Nanobody design against an AMP-binding enzyme C-terminal domain

The starting design is a 125-residue nanobody that sits on an AMP-binding enzyme C-terminal domain-containing protein from Actinomycetes, holding it mainly through CDR2 and CDR3. All structures and outcomes described here are model predictions, not experimental results.

Target sequence: MIIRGGENIYPKEIESHIATHPALLESAVVGAAHPTLGEVPVAYVVAHPGDSRTVEEVLAHCSVGLMKVKVPARLIVLESLPRNPIGKIDKPELRRRTAPF

Starting nanobody sequence: QVQLVESGGGSVQAGGSLRLSCAASGSIRSLSEMGWFRQAPGKEREGVAALLVVYDEGYYADSVKGRFTVSLDNAKNTVYLQMNSLKPEDTALYYCAAIRLVSTRPKSYGFYDYWGQGTQVTVSA

Here is the predicted structure of the unmutated complex.
Amino acid sequence: MIIRGGENIYPKEIESHIATHPALLESAVVGAAHPTLGEVPVAYVVAHPGDSRTVEEVLAHCSVGLMKVKVPARLIVLESLPRNPIGKIDKPELRRRTAPF
Amino acid sequence: QVQLVESGGGSVQAGGSLRLSCAASGSIRSLSEMGWFRQAPGKEREGVAALLVVYDEGYYADSVKGRFTVSLDNAKNTVYLQMNSLKPEDTALYYCAAIRLVSTRPKSYGFYDYWGQGTQVTVSA
């Protein structure tokens, strides 16, 4: 759960919306600290190599299909997402990597 | 690469107003945040105001809250800083800065990808 300006934002809702775009392989959403909002959503995505236009199109997709406050404020493109020993995406590691605003 | 160009600086008497502009090359939607910083002679650069582009939402240093307003014009790829009720203490070189929306690695705290050259604001008593 991400708390933005006192509003609860659930990463799974954003991830599920991103997953409707066929050009993405996978995504993970975490909160980044913000000086006045508390937190804002940030997305880590794995996109097809060499297709940076696809990432921008996915963000435009988010802007149309999500409430404005749920649209990721940053997109970080990775070659792969970190996983824990049971094979799930390691969000604690992603949060550790995520610089505040 | 995005280039930022500030304009609108000048001289004004205390109590007056100025509007600074920061024009971005390319699409402003490629940016996560645009911020305004200032540096007076002999002082450290300080943050003044910033705008989260995707939310069209501004936030401000306490010293300017209520007097300055940041706003976005998507059609012109420009962010404005409206400065009202100016004080001699607001005299400084004002810089625009921006953070990219899309990156291949996390950024350090306080890091900005792009900086303008600055525009001078002088407020006389």

Residues are numbered sequentially along each chain, not by an antibody scheme. In CDR3, Leu101 and Ser103 form backbone hydrogen bonds with the target strand carrying Leu75 and Val77, while Val102 rests against the target's Val55 and Leu75. Further along the loop, Pro106 meets the target's Arg97 and Tyr109 its Pro100.

In CDR2, Leu52 and Tyr59 flank the target's His34, Val54 lies against its Val71 and Ala73, Tyr55 sits among several residues including its Val40 and Val69, and Glu57 forms a salt bridge with its Arg4. From CDR1, Ser32 hydrogen-bonds to the backbone of the target's Ala73. Each variant is made from, and compared with, the best design so far, called the baseline.

R105I, in CDR3, leaves predicted affinity essentially unchanged and is not kept. Arginine and isoleucine both only graze the target's Ile76, so trading a charge for a hydrophobic group has little to act on. The binder's Tyr55 gains a backbone hydrogen bond to the target's Lys68, with no net benefit.

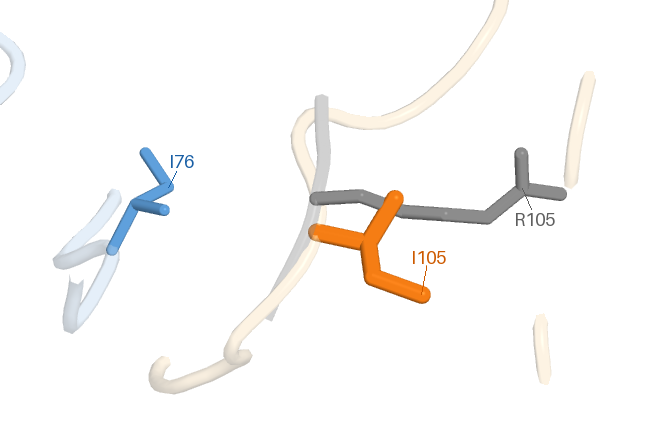
R105I beside the target's Ile76, with the old side chain in gray, the new one in orange and target residues in blue. The close-ups each come from a single predicted structure, whose polar contacts are dashed; the text counts only contacts that most of the models share.

E57Q, in CDR2, has a neutral predicted effect, and the baseline stays. The salt bridge with the target's Arg4 gives way to a contact with its Leu37. Elsewhere, the binder's Lys107 reaches the target's Arg74 and Tyr59 loses touch with the target's Thr36. Either the salt bridge contributes little or the new contacts make up for it.

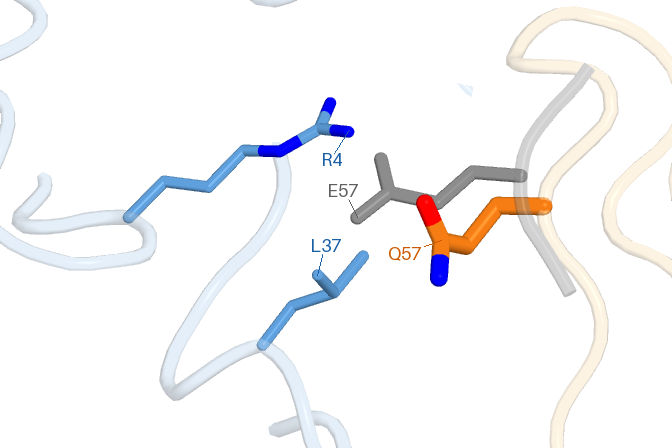
E57Q with the target's Arg4 and Leu37.

With L52G, the modelled interaction gets much weaker, and the edit is dropped. The CDR2 leucine lies against the target's His34 and Phe101, whereas the glycine variant cannot be placed reliably on the target. Removing the side chain probably empties a hydrophobic site between two rings, and glycine may also loosen the loop.

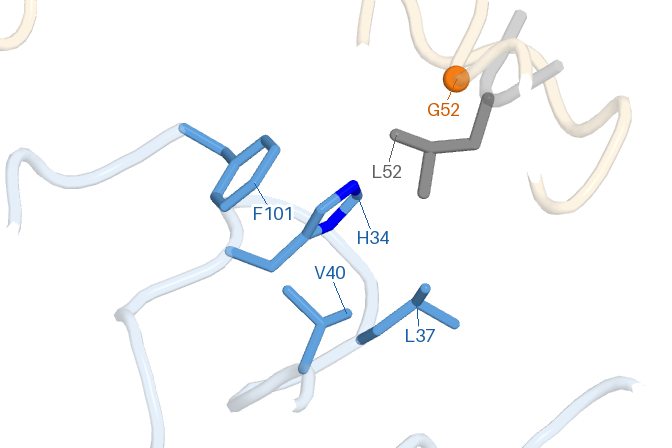
L52G with the target's His34, Leu37, Val40 and Phe101.

Y55L sharply decreases predicted affinity and is set aside. The CDR2 tyrosine contacts the target's Arg4, Val40, Lys68, Val69 and Ala73 and hydrogen-bonds to the backbone of its Val71. With leucine, the binding geometry becomes uncertain. Hydrophobicity alone seems insufficient here, since leucine lacks the flat ring, the reach and the hydroxyl of tyrosine.

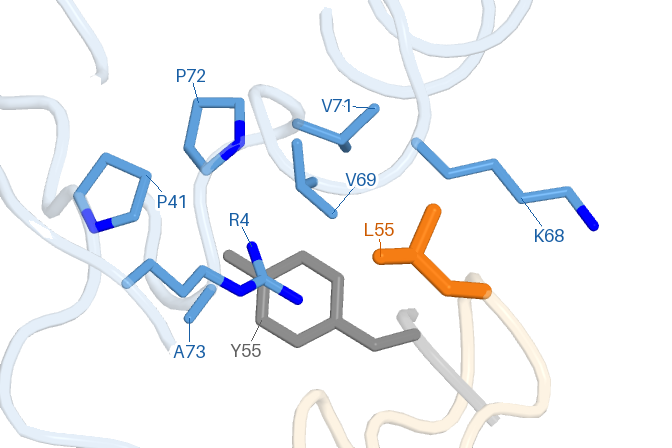
Y55L with the target's Arg4, Lys68, Val69, Val71 and Ala73 among the residues drawn.

L52I/S103V/T104L is expected to hurt, so the baseline holds. In the baseline, Leu52 meets the target's His34 and Phe101, Ser103 pairs with its strand, and Thr104 skims that strand's side. The variant has no dependable placement. Branching near the backbone might fit poorly at 52 or 103, but the three edits cannot be separated.

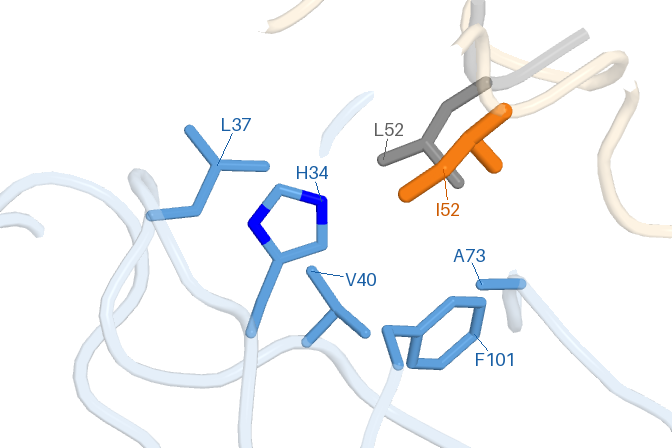
L52I with the target's His34, Leu37, Val40, Ala73 and Phe101.

P106Y increases predicted affinity and becomes the baseline. Proline at this CDR3 position contacts only the target's Arg97. Tyrosine keeps that contact, adds a hydrogen bond to the same residue and extends to the target's Tyr44, Leu78 and Leu94. The likely gain is that a large ring covers hydrophobic surface beyond proline's reach, while its polar tip suits the neighboring arginine.

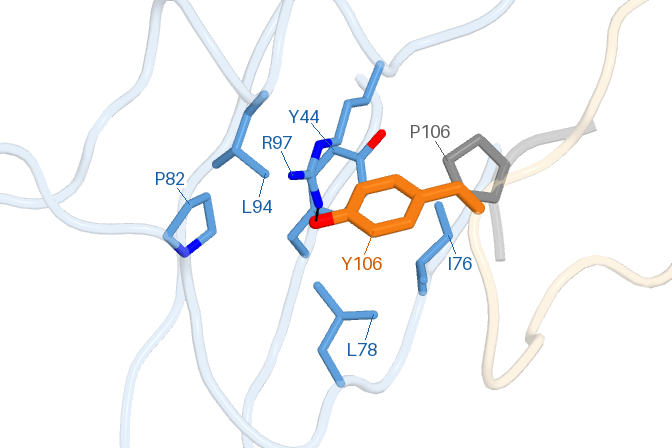
P106Y with nearby target residues, including Tyr44, Leu78, Leu94 and Arg97.

For L101Y, the predicted effect is positive, and the edit is carried forward. This CDR3 leucine touches the target's Leu59, Ala73 and Arg74 and pairs with the backbone of its Leu75. Tyrosine retains all of this, adds packing against Pro72 and Leu75, and hydrogen-bonds to the Pro72 backbone. Filling the site and supplying a polar partner at its edge apparently outweighs the contact that the binder's Val54 loses with the target's Ala73.

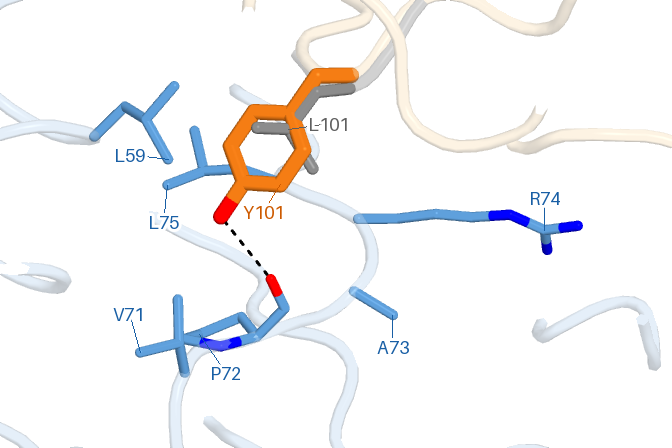
L101Y with the target's Leu59 and its stretch from Val71 to Leu75.

S32G/Y55T/Y106D makes the modelled interaction far weaker and is discarded. It removes the serine that bonds to the target's Ala73 backbone, shrinks the CDR2 tyrosine, and puts a charge where Tyr106 meets a largely hydrophobic patch. No trustworthy arrangement emerges. The earlier Y55L result makes position 55 a suspect, although any of the three could contribute.

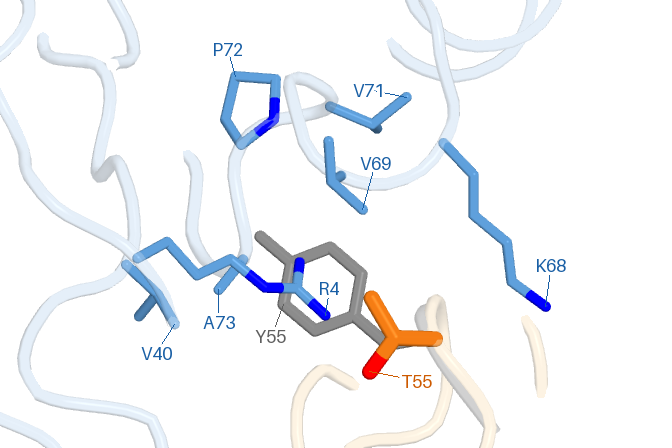
Y55T, with the variant laid onto the earlier design's pose, near target residues including Arg4, Val40, Lys68 and Val71.

R29S, in CDR1, makes no appreciable difference to predicted affinity and is not adopted. Both side chains have only marginal contact with the target's Leu59, which suggests a peripheral position. The binder's Tyr55 gains a hydrogen bond to the target's Ala73 backbone, while Tyr106 loses the target's Leu94.

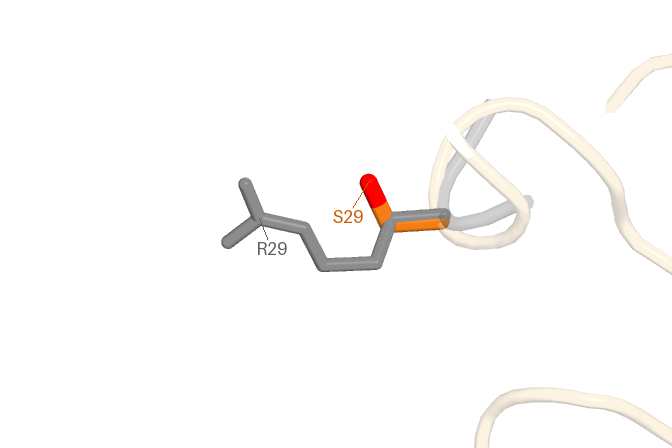
R29S, with no target residue close enough to be drawn.

Predicted affinity decreases with I99V/V102Y/S108T, which is not kept. Within CDR3, shortening Ile99 ends its faint contact with the target's Arg74, and position 108 remains at the fringe near the target's Ala99. Tyrosine at 102 still meets the target's Val55 but exchanges Leu75 for Val77. The ring may be too large to sit where valine does, though no variant tests that edit alone.

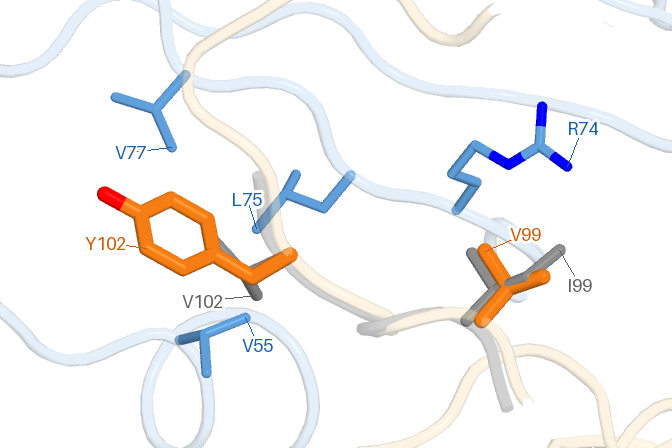
V102Y and I99V with the target's Val55, Arg74, Leu75 and Val77.

V54L has a negative predicted effect, and valine stays. The longer CDR2 side chain keeps the target's Val71 and also reaches its Leu59, while the binder's Tyr55 gains a hydrogen bond to the target's Ala73 backbone. These added contacts do not explain the loss. One possibility is crowding near the binder's Tyr101, which also uses the target's Leu59.

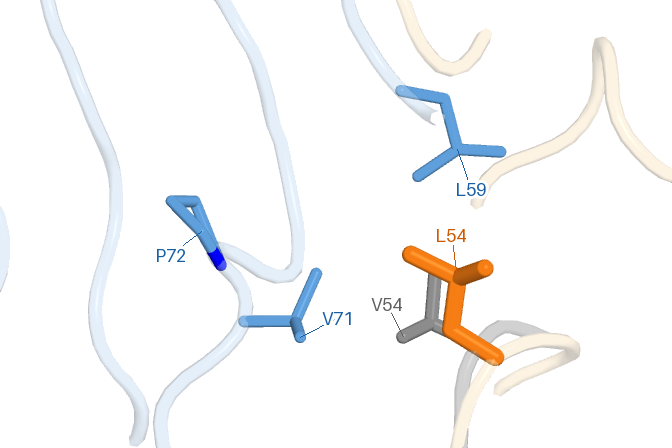
V54L with the target's Leu59, Val71 and Pro72.

L52R/R105F/K107Y is expected to hurt badly and is dropped. The model cannot settle on how this variant sits. Arg105 and Lys107 in CDR3 only skirt the target, but Leu52 lies against its His34 and Phe101. A long, charged side chain in that hydrophobic site is the most plausible cause, although the two new aromatic residues may share responsibility.

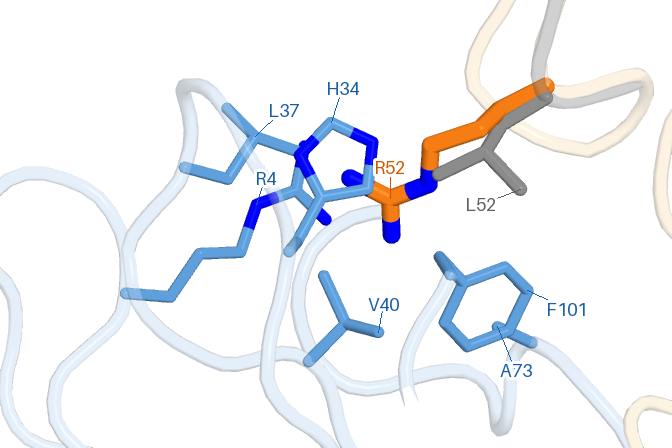
L52R, with the variant laid onto the earlier design's pose, near target residues including His34, Leu37, Val40 and Phe101.

With V54W/D56Y/V102W, predicted affinity decreases steeply, and the baseline remains. Two compact valines, one against the target's Val71 and the other against its Val55 and Leu75, become tryptophans. Asp56, loosely beside the target's Lys68, also becomes aromatic. The resulting complex is too uncertain to read. Excess bulk would fit the earlier results at 54 and 102, but no single edit can be blamed.

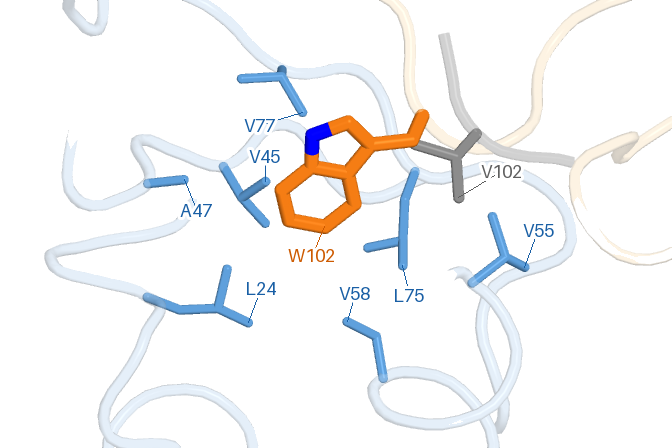
V102W with surrounding target residues, including Val55, Val58, Leu75 and Val77.

The modelled interaction gets weaker with Y101I, so tyrosine is retained. Isoleucine preserves the backbone pairing with the target's Leu75 and the contacts with its Leu59 and Arg74. It gives up packing against Pro72, Ala73 and Leu75, along with the hydrogen bond to Pro72. The binder's Val54 regains the target's Ala73, but Val102 and Tyr106 lose the target's Leu75 and Leu94, respectively. Both aliphatic residues tried at 101 trail tyrosine, which points to its ring and hydroxyl as the useful features.

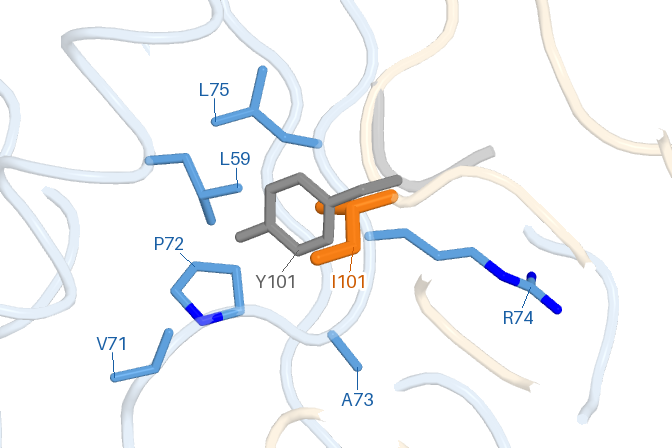
Y101I with the target's Leu59 and its stretch from Val71 to Leu75.

E33L/S108P/Y109K is expected to help and becomes the baseline. The edited residues themselves do little at the interface. Position 33 in CDR1 still just brushes the target's Phe101, and 108 its Ala99, while Lys109 trades tyrosine's packing against the target's Pro100 for glancing contacts along the same tail.

The larger changes are indirect. The binder's Ser32 and Ile99 now lie against the target's Arg74, and Ser103 hydrogen-bonds to it. The binder's Tyr106 leaves the target's Leu78, Leu94 and Arg97. This suggests that CDR3 settles differently, perhaps because proline restricts the loop, but the gain can only be assigned to the three edits together.

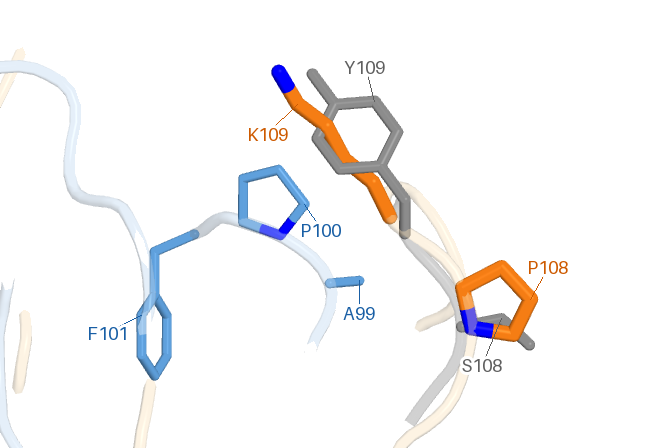
Y109K and S108P with the target's Ala99, Pro100 and Phe101.

R105Y neither strengthens nor weakens the modelled interaction appreciably, and arginine stays. The arginine grazes the target's Arg74 and Ile76, and tyrosine only Arg74. As with isoleucine earlier, the side chain at 105 appears too far from the surface for its chemistry to matter much.

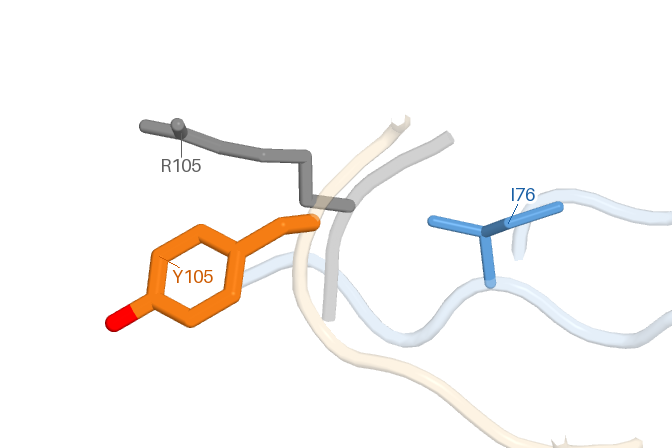
R105Y with the target's Ile76.

For V54Q/Y55T/R100S, the predicted effect is strongly negative, and the variant is set aside. It puts a polar residue where valine meets the target's Val71, removes the Tyr55 ring, and shortens the CDR3 arginine that makes a backbone hydrogen bond to the target's Arg74. No reliable complex results. Every variant lacking Tyr55 behaves this way, so its loss could be enough, and the other two edits remain unresolved.

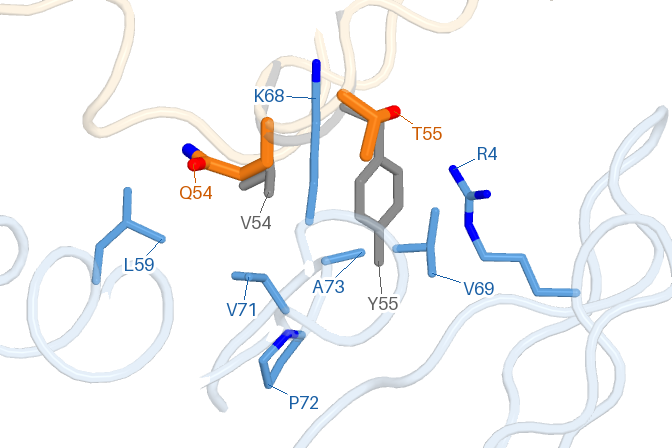
Y55T and V54Q, with the variant laid onto the earlier design's pose, near target residues including Arg4, Leu59, Lys68 and Val71.

R100Y decreases predicted affinity and is not kept. The backbone hydrogen bond to the target's Arg74 survives, so the contacts offer no explanation. The arginine side chain may instead help to support the shape of CDR3.

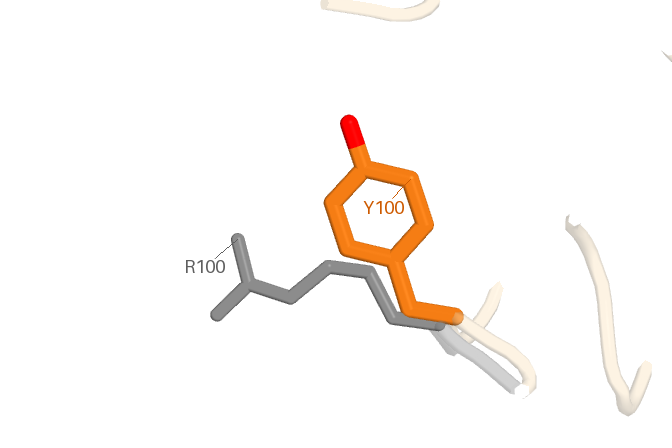
R100Y, with no target residue close enough to be drawn.

The best design overall carries E33L/L101Y/P106Y/S108P/Y109K. Its predicted affinity is far higher than that of the starting design, and its interface is modelled with confidence. Its Tyr106 now lies against the target's Val42, Arg74, Ile76, Thr98 and Ala99 and hydrogen-bonds to the Ala99 backbone.

Final nanobody sequence: QVQLVESGGGSVQAGGSLRLSCAASGSIRSLSLMGWFRQAPGKEREGVAALLVVYDEGYYADSVKGRFTVSLDNAKNTVYLQMNSLKPEDTALYYCAAIRYVSTRYKPKGFYDYWGQGTQVTVSA

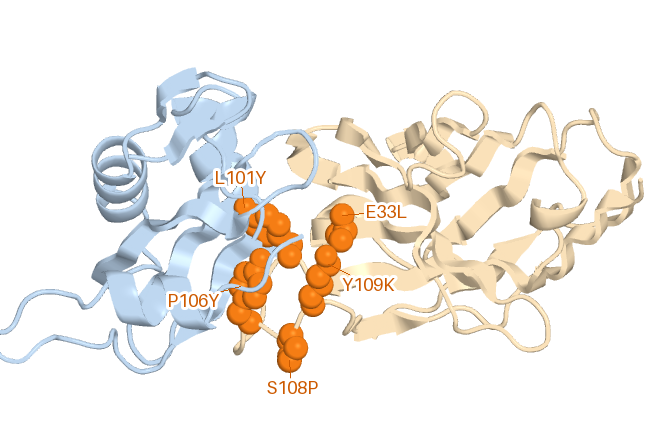
The whole final complex, with the target in pale blue, the binder in pale orange and the side chains that differ from the start as orange spheres.

The predictions favor a binder that pairs its CDR3 backbone, at 101 and 103, with the target's Leu75 and Val77 and gathers contacts around the target's Arg74. They favor tyrosine at three binder positions, each combining broad packing with a hydrogen bond: 55 beside the target's Val40 and Val71, 101 beside its Leu59 and Pro72, and 106, whose partners shift with the surrounding loop. Leucine suits 52, between the target's His34 and Phe101, and compact valines suit 54 and, less certainly, 102. Arg100 is worth keeping, and Leu33, Pro108 and Lys109 are supported as a set.

Binder positions 29, 57 and 105 tolerate the substitutions tried but gain nothing from them. The predictions argue against replacing Tyr55 or Tyr101 with smaller side chains, emptying or probably charging position 52, and adding bulk at 54 or, tentatively, 102, even where a larger residue reaches more of the target.